# Nanobody replacements against an Exiguobacterium ATP-binding protein

The site on this ATP-binding protein from Exiguobacterium posed a mixed chemical problem. A binder had to satisfy the backbone hydrogen-bonding groups of a strand and cover nonpolar side chains beside a helix, all among nearby arginines and acidic residues. Every structure and outcome described here came from computational prediction, and none was confirmed by experiment.

Target sequence, possibly a single domain: MGGDHLFFLQMSGTPGSGKSTLAKRIIQHVHAVVIDHDVSKTALLHTLPIGNFSDGEIGKMAYDVDWSLVEYHLSLGQNVILDSPCLYDEMLDKGIAICTKYGATYRYIECRHEDHEEINARLRNRARRPSQIDQVSYENWSKMNAHCKRPTNHPYLQIYTMDNREIPIERIMSYLLKN

Starting nanobody: QVQLQESGGGLVAAGGSLRLSCAASGNIRSFPIAGWYRQAPGKERELVASITSDGRTNYADSVKGRFTISRDNAKNTVYLAMASLKPEDTAVYYCAADTILYGGDPSDPLKDAGYWGQGTQVTVSS

In silico complex, binder last:
Amino acid sequence: MGGDHLFFLQMSGTPGSGKSTLAKRIIQHVHAVVIDHDVSKTALLHTLPIGNFSDGEIGKMAYDVDWSLVEYHLSLGQNVILDSPCLYDEMLDKGIAICTKYGATYRYIECRHEDHEEINARLRNRARRPSQIDQVSYENWSKMNAHCKRPTNHPYLQIYTMDNREIPIERIMSYLLKN
Amino acid sequence: QVQLQESGGGLVAAGGSLRLSCAASGNIRSFPIAGWYRQAPGKERELVASITSDGRTNYADSVKGRFTISRDNAKNTVYLAMASLKPEDTAVYYCAADTILYGGDPSDPLKDAGYWGQGTQVTVSS
């Protein structure tokens, strides 16, 4: 399929994984709209009456805003980067479906950062704490490790980001812009 | 700066076994994928085995069932256990690693690897 190529990049990674830093580097090399979940959620937190909504409800509202903006900008023929956690298969399905709707190429990048001090702290706390802490740690740990929600039928990148490591921007741009 | 150093090569009789080690000077957990290549005289370098950080392995058809790749993050080391060695396994074996994992079923996940060892010779006598 020839002609202009429109991409949607869905990003994944825990806080501190380098996801937003990578997004900022990408827009230095291509025109794209970055939709940042923390921006949407922060705006809602500042606007909504205190105590009327749970954190989970506000998060869901923020995701609805994010996806509406993704769809709008793709409809205008603009490349879009969604800088948001990707925790559930529904989010992958939605990103792929929106790409099909607007003729955009689906792209996915997972940023990972091994934080040995945090990992060791969690393991130490679990080994020294009662079963309640171990159970909560297991559930949180399972959610973090289940952060391997990856598109099974699409090419994707997993990039390990370390504090002193150069971002392989040329290889990333090749992936993003490849037909 | 991460460096990779192979060891464990040598001369072994056909049917014998060797275990190659690849020690990383940096944190091996920071590589989503590592593996082993080999190059026999007059031949192109070929993938032998690869292993992801979460333990998924891939093997060349010529070594399946005879070679096992593993990694030990605590020791910062990747291993290649070679059994039932044949003269055609004679080659220089190279350790390789990459900071990018290409998902979606790539045929050579380390083809663009940025980190390579100097190589270790394995010679299998008939």
């Amino acid at each position: 399929m020839g002609g202009d190529h429109l991409f949607f990049l869905q990003m994944s990674g825990t806080p501190g994984s380098g996801k937003s830093t990578l997004a900022k580097r990408i827009i230095q090399h291509v025109h794209a709209v970055v939709i940042d979940h923390d921006v949407s959620k922060t705006a809602l937190l500042h606007t909504l009456p205190i105590g009327n909504f749970s954190d989970g409800e506000i998060g869901k509202m923020a995701y609805d805003v994010d996806w509406s903006l993704v769809e709008y900008h793709l409809s205008l023929g603009q490349n879009v980067i969604l800088d948001s956690p990707c925790l559930y298969d529904e989010m992958l399905d939605k990103g792929i479906a929106i790409c099909t709707k607007y003729g955009a190429t689906y792209r996915y990048i997972e940023c990972r950062h091994e934080d040995h001090e945090e990992i060791n702290a969690r393991l130490r706390n679990r080994a020294r704490r009662p079963s309640q802490i171990d159970q909560v740690s297991y559930e949180n740990w399972s959610k973090m490790n289940a952060h391997c929600k990856r598109p099974t039928n699409h090419p994707y990148l997993q990039i390990y980001t370390m504090d002193n490591r150069e971002i392989p921007i040329e290889r990333i741009m090749s992936y993003l812009l490849k037909n | 700066q991460v460096q990779l150093q192979e060891s464990g090569g040598g001369l072994v009789a056909a049917g014998g076994s060797l275990r190659l080690s690849c020690a990383a000077s940096g944190n091996i957990r920071s590589f989503p994928i590592a593996g082993w290549y080999r190059q026999a005289p007059g031949k192109e370098r070929e993938l032998v085995a690869s292993i992801t950080s979460d333990g998924r392995t891939n093997y060349a058809d010529s070594v399946k069932g005879r070679f096992t790749i593993s990694r030990d993050n605590a020791k910062n080391t990747v291993y290649l256990a070679m059994a039932s060695l044949k003269p055609e396994d004679t080659a220089v074996y190279y350790c390789a690693a990459d900071t990018i994992l290409y998902g979606g079923d790539p045929s050579d996940p380390l083809k663009d690897a940025g980190y390579w060892g100097q190589g270790t010779q394995v010679t299998v006598s008939s």

Numbering runs sequentially along each chain, without an antibody scheme. Replaced residues are always the binder's, and the partners they touch are the target's.

In the starting model, the first baseline, the binder's CDR3 ran along the target strand, with T99, L101 and G103 pairing backbone to backbone with target Y160, Q158 and Y156. Binder D98 formed a salt bridge with target R171.

Candidate 1 changed P to L at position 32, G to N at 103 and D to N at 105. P32, in CDR1, had rested on target Y160, G103 had paired with Y156, and D105 had no lasting partner. For this combination, predicted binding was higher, and it became the baseline. In a shifted pose, L32 spread across target R112, Q158, I159 and Y160. N103 kept the pairing, added a hydrogen bond to the Y156 backbone and packed against P155 and Y156, while N105 stayed unengaged. Binder Y102 left R171 and gained P155 and Y175. Fuller coverage of the strand probably helped, though no replacement was tested alone.

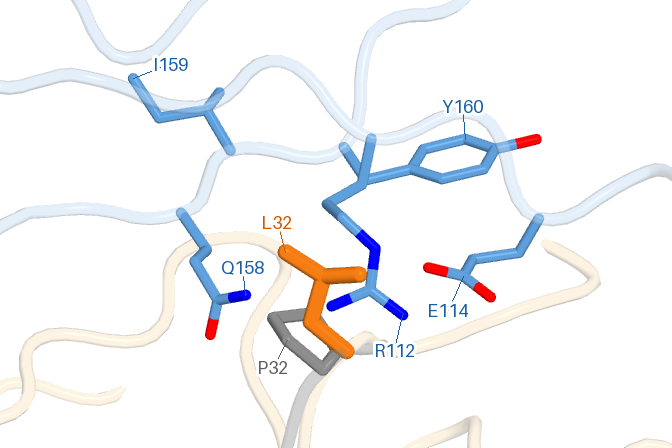
P to L at position 32 beside target R112, E114 and Q158 to Y160, with the old side chain gray, the new one orange and target residues blue. Each close-up shows one of several predicted models, with close polar atoms joined by dashes; the text follows the consensus of the predictions, so the two can differ.

Candidate 2 changed D to N at position 98 and Y to H at 102. D98 had bridged to target R171, and Y102 had lain against P155, L157 and Y175. Engineered into the baseline, the pair loosened predicted binding greatly. No reliable pose emerged. An amide cannot form a salt bridge and histidine offers less nonpolar surface, so either could have been responsible.

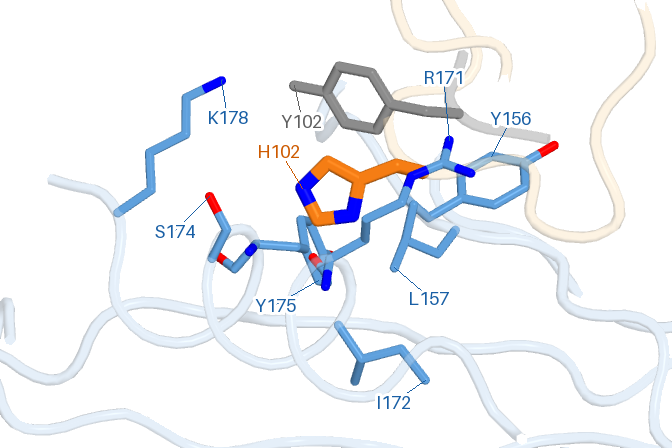
Y to H at position 102, laid onto the earlier pose, near target L157, R171 and Y175.

Candidate 3 changed L to P at position 32, N to G at 103 and G to D at 114. L32 and N103 had covered opposite ends of the target strand, and binder G114 had grazed R171. This variant was predicted to be a worse binder than the baseline. P32 reached only Y160, G103 kept only its backbone pairing, and Y102 lost P155 and Y175. D114 gained a salt bridge with R171, which apparently could not repay the lost packing.

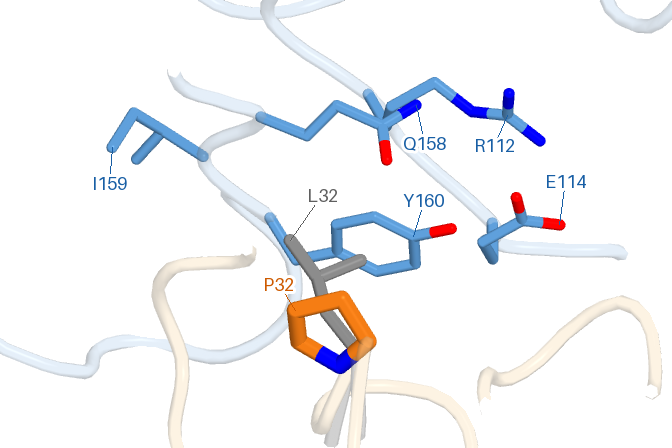
L to P at position 32 beside target R112 and Q158 to Y160.

Candidate 4 changed S to P at position 53 and L to R at 101. S53, in CDR2, had hydrogen-bonded to target E114, and L101 had paired with and packed against Q158. With these applied, modelled binding weakened. R101 kept both interactions, but P53 had no stable partner and L32 lost target R112. Losing the serine hydroxyl may have mattered, although a cost from the new charge could not be excluded.

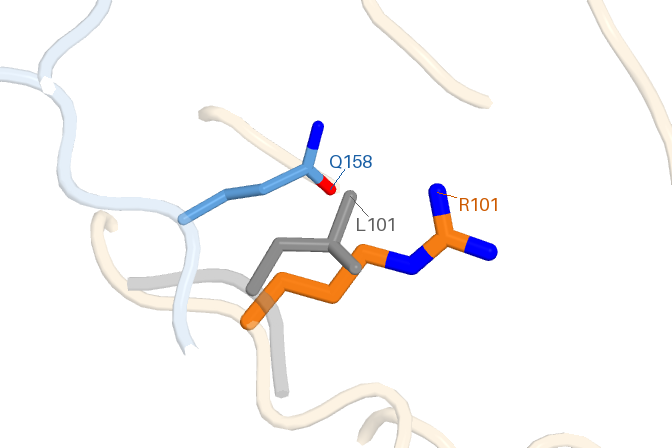
L to R at position 101 beside target Q158.

Candidate 5 changed S to G at position 53, D to N at 54 and I to L at 100. S53 had bonded to target E114, D54 had brushed R112, and I100 had nestled among I159, P168 and R171. Relative to the baseline, predicted binding deteriorated. G53 and N54 offered almost no contact, and L100 exchanged I159 and P168 for L157. Isoleucine's branching may have suited that hollow better, but the CDR2 losses clouded the comparison.

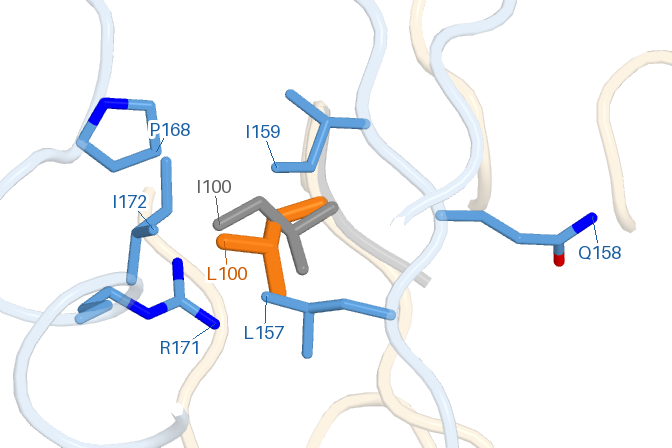
I to L at position 100 among target L157, I159, P168 and R171.

Candidate 6 changed S to N at position 53, R to Y at 56 and D to E at 98. S53 had engaged target E114 and D98 had engaged R171, while R56 had no regular partner. The resulting complex was predicted to be far looser than the baseline's. The pose moved, bringing Y56 against target D134 and N53 barely to L123. E98 kept the salt bridge, but T99 lost its pairing with Y160, and L32 lost R112 and I159. Displacement from the strand was the likely cost.

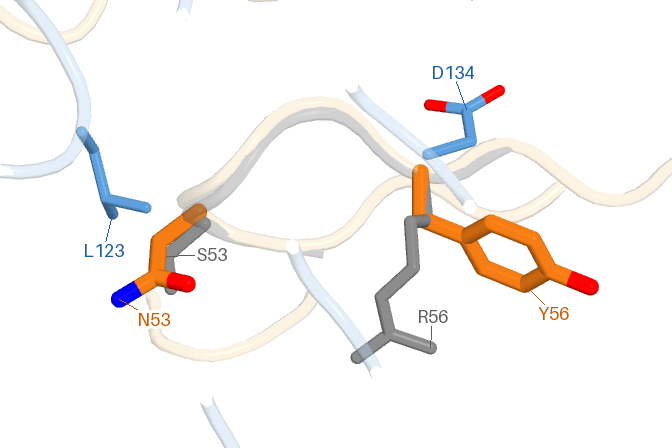
S to N at position 53 and R to Y at 56 near target L123 and D134, with the old binder laid onto the new pose.

Candidate 7 changed L to D at position 101, G to W at 104 and D to G at 112. L101 had paired with target Q158, G104 had skimmed P155, and binder D112 had made a backbone hydrogen bond to R171. For this set, predicted binding was much lower. The model found no convincing placement. Aspartate favors strands poorly, and both adding and removing a glycine could have reshaped CDR3.

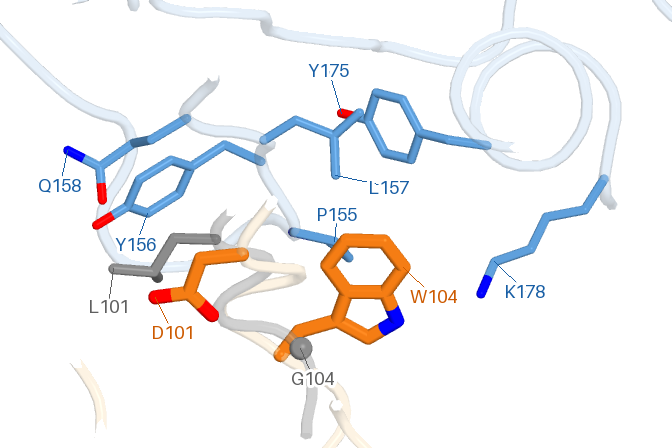
L to D at position 101 and G to W at 104 near target P155 to Q158 and Y175.

Candidate 8 changed L to P at position 32, N to G at 103 and S to P at 107. L32 had spanned target R112 and Q158 to Y160, N103 had held P155 and Y156, and S107 had no consistent contact. Introduced into the baseline, these loosened predicted binding. P107 stayed unengaged, the restored residues again covered less, and Y102 again lost P155 and Y175. Together with candidate 3, this suggested that L32, N103 or both underlay the first gain.

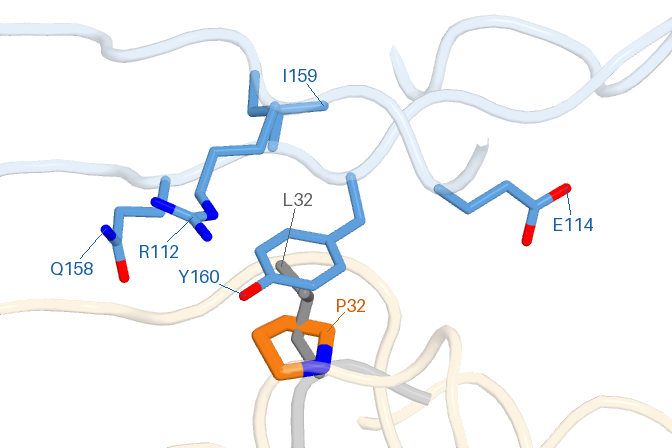
L to P at position 32 with target R112, E114 and Q158 to Y160.

Candidate 9 changed L to Y at position 32, S to N at 53 and Y to F at 102. L32 had covered the target strand, S53 had bonded to E114, and Y102 had met P155, L157 and Y175. The variant was predicted to be a far worse binder than the baseline. It had no dependable pose. Crowding at 32 was plausible, but N53 had also appeared in candidate 6, and the missing hydroxyl at 102 could not be judged separately.

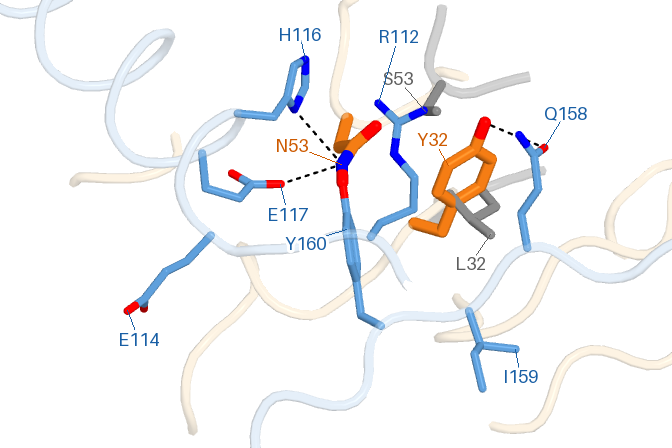
L to Y at position 32 and S to N at 53 near target R112, E114 and Q158 to Y160.

Candidate 10 changed S to G at position 30 and R to S at 56. S30 had leaned on target Y160, and R56 had no lasting partner. With both applied, modelled binding strengthened, and this became the baseline. G30 scarcely reached Y160 and S56 remained unengaged, so the contacts did not explain the gain.

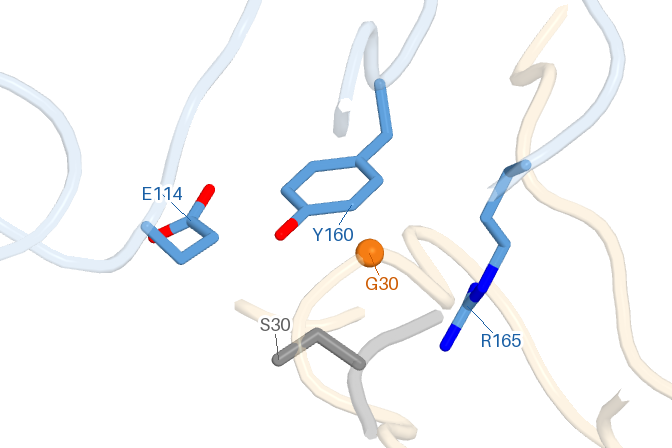
S to G at position 30 near target E114, Y160 and R165.

Candidate 11 changed N to D at position 27 and G to W at 30. These had only grazed target M162 and Y160, respectively. Predicted binding stayed about the same, and the baseline was kept. W30 packed against Y160, M162 and R165, while D27 sat near the like-charged target D115. Packing and repulsion may have cancelled, or neither mattered much.

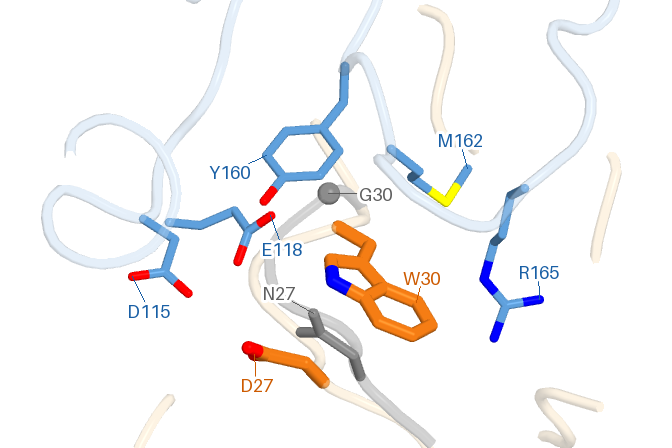
G to W at position 30 and N to D at 27 near target D115, Y160, M162 and R165.

Candidate 12 changed L to N at position 101, Y to R at 102 and D to E at 112. L101 had paired with target Q158, Y102 had covered P155 to L157 and Y175, and binder D112 had bonded to R171. The complex was expected to be far looser than the baseline's. No trustworthy pose was found. Putting polar side chains at adjacent packing positions probably undermined the loop's fit.

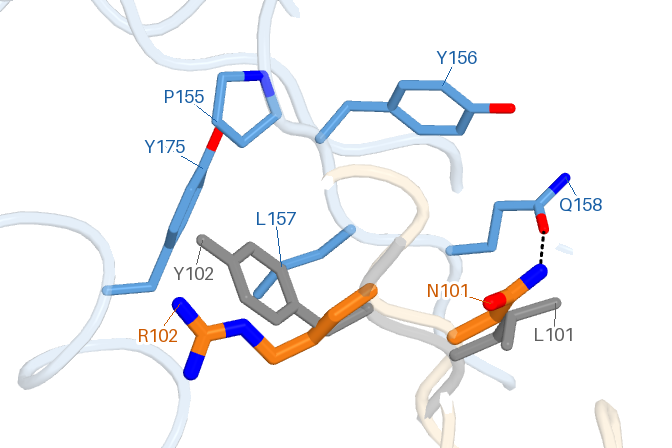
Y to R at position 102 and L to N at 101 beside target P155 to Q158 and Y175.

Candidate 13 changed L to R at position 32, T to R at 99 and G to R at 104. L32 had touched target R112 and the strand, T99 had paired with Y160 and packed against R165, and G104 had skimmed P155. For this trio, predicted binding was much lower. The binder could not be placed with confidence. Added bulk and positive charge near target R112 and R165 offered a reasonable explanation.

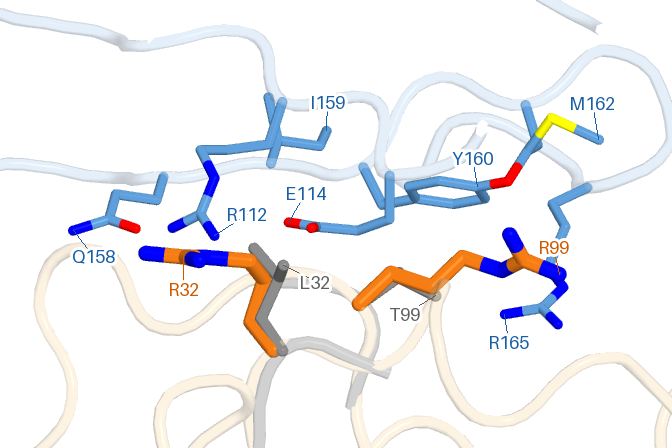
L to R at position 32 and T to R at 99, laid onto the earlier pose, near target R112, Y160 and R165.

Candidate 14 changed F to L at position 31 and D to E at 54. F31 had rested on target R165, and D54 had no stable partner. Built into the baseline, the pair roughly preserved predicted binding and was not carried forward. L31 lost R165, while the longer E54 formed salt bridges with target R112 and R150. The gain may have offset the loss, though exposed salt bridges often contribute little.

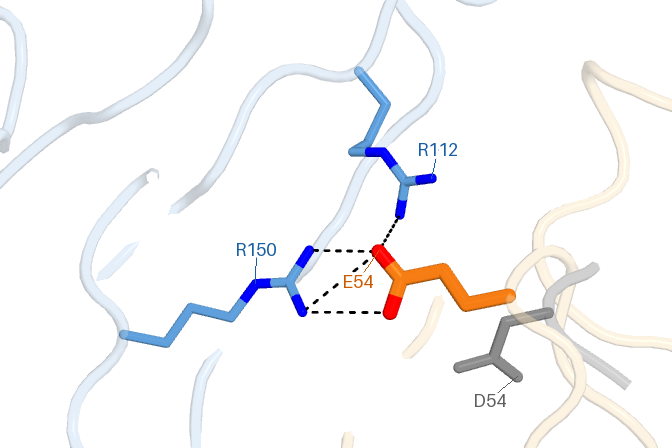
D to E at position 54 with target R112 and R150.

Candidate 15 changed R to K at position 29 and Y to R at 102. R29 had bridged to target D115, and Y102 had covered P155 to L157 and Y175. This variant was predicted to be a worse binder than the baseline. K29 lost the bridge despite keeping its charge. R102 retained only L157 and approached target R171, so lost packing and repulsion probably both contributed.

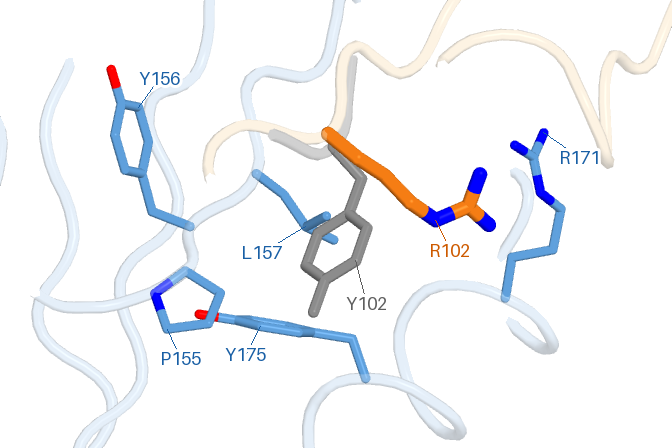
Y to R at position 102 near target L157, R171 and Y175.

Candidate 16 changed S to Y at position 53, N to R at 103 and D to Y at 112. S53 now only brushed target R112 and E114, N103 had held Y156, and binder D112 had bonded to R171. With these applied, modelled binding weakened. Y53 and R103 both hydrogen-bonded to target Q158, and Y112 kept the backbone bond to R171. However, the extra bond from 103 to the Y156 backbone vanished and L32 lost target R112, losses that may have outweighed the additions.

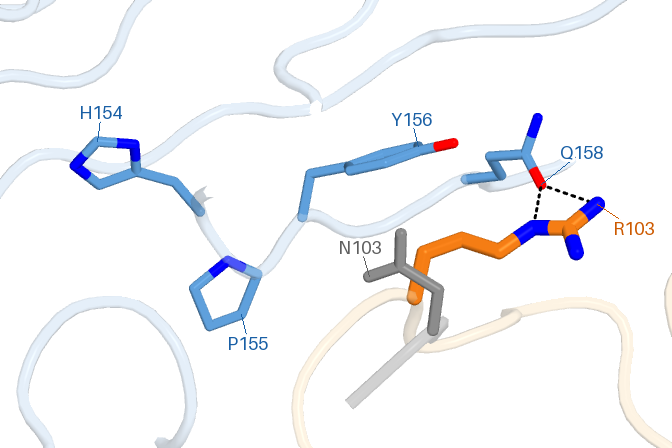
N to R at position 103 beside target Y156 and Q158.

Candidate 17 changed R to L at position 29, Y to V at 102 and D to V at 112. R29 had bridged to target D115, Y102 had reached from P155 to Y175, and binder D112 had bonded to R171. Relative to the baseline, predicted binding deteriorated sharply. The pose shifted, the bridge and bond disappeared, and V102 touched only L157. Valine was presumably too short to span strand and helix.

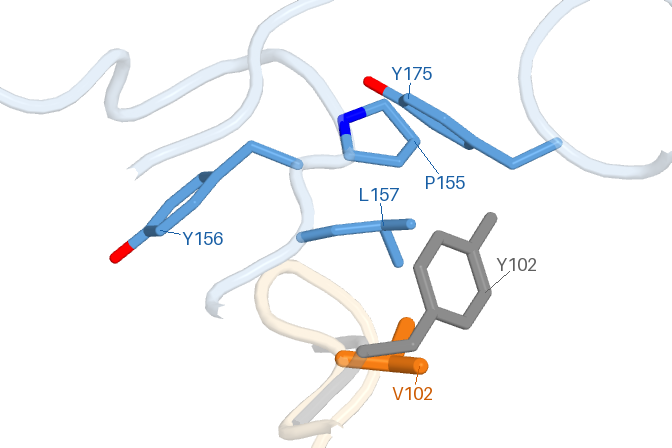
Y to V at position 102 near target P155 to L157 and Y175.

Candidate 18 changed R to N at position 29, T to N at 99 and N to G at 103. R29 had engaged target D115, T99 had met Y160 and R165, and N103 had held Y156. The complex was predicted to be looser than the baseline's. N29 traded its salt bridge for packing against M162, and N99 and G103 kept their backbone pairing, though N99 lost R165. Y102 lost P155 and Y175, as in every candidate that restored G103, suggesting that N103 helped seat its neighbor.

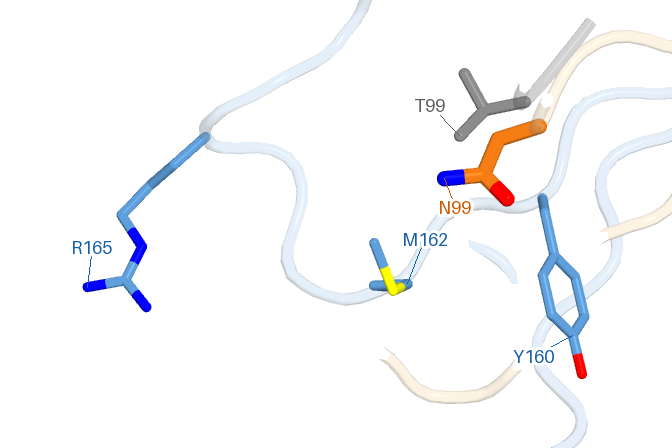
T to N at position 99 near target Y160, M162 and R165.

The best design was candidate 10, carrying G30, L32, S56, N103 and N105. Its predicted binding was far better than the start's, although confidence in the interface was only moderate.

Final nanobody: QVQLQESGGGLVAAGGSLRLSCAASGNIRGFLIAGWYRQAPGKERELVASITSDGSTNYADSVKGRFTISRDNAKNTVYLAMASLKPEDTAVYYCAADTILYNGNPSDPLKDAGYWGQGTQVTVSS

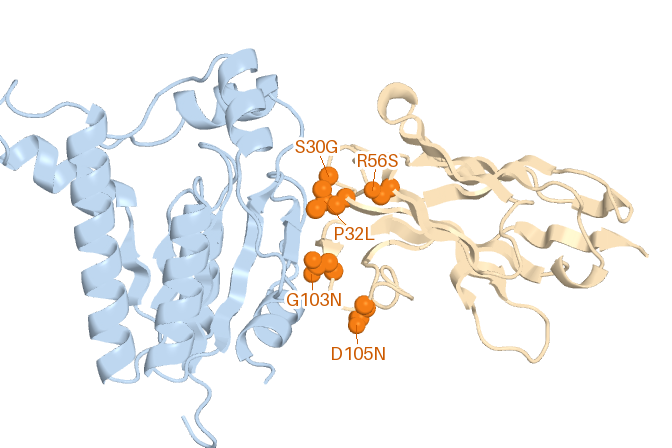
The final complex, with the target pale blue, the binder pale orange and side chains that differ from the start as orange spheres.

The predictions favored a CDR3 paired with target Y156, Q158 and Y160 through binder positions 103, 101 and 99. Around that pairing they favored leucine at 32 across the strand, threonine at 99 beside R165, isoleucine at 100 against I159 and P168, leucine at 101, tyrosine at 102 reaching Y175, and asparagine at 103 bonding to the Y156 backbone. The preferred charges were D98 opposite target R171 and R29 opposite target D115. Because replacements always came in groups, each preference remained an inference.

The models argued against positive charge facing the target's arginines, small or charged residues at 102, polar residues at 101, and restoring proline at 32 together with glycine at 103. Extra salt bridges or bulk at the rim brought no net predicted gain in the combinations tried.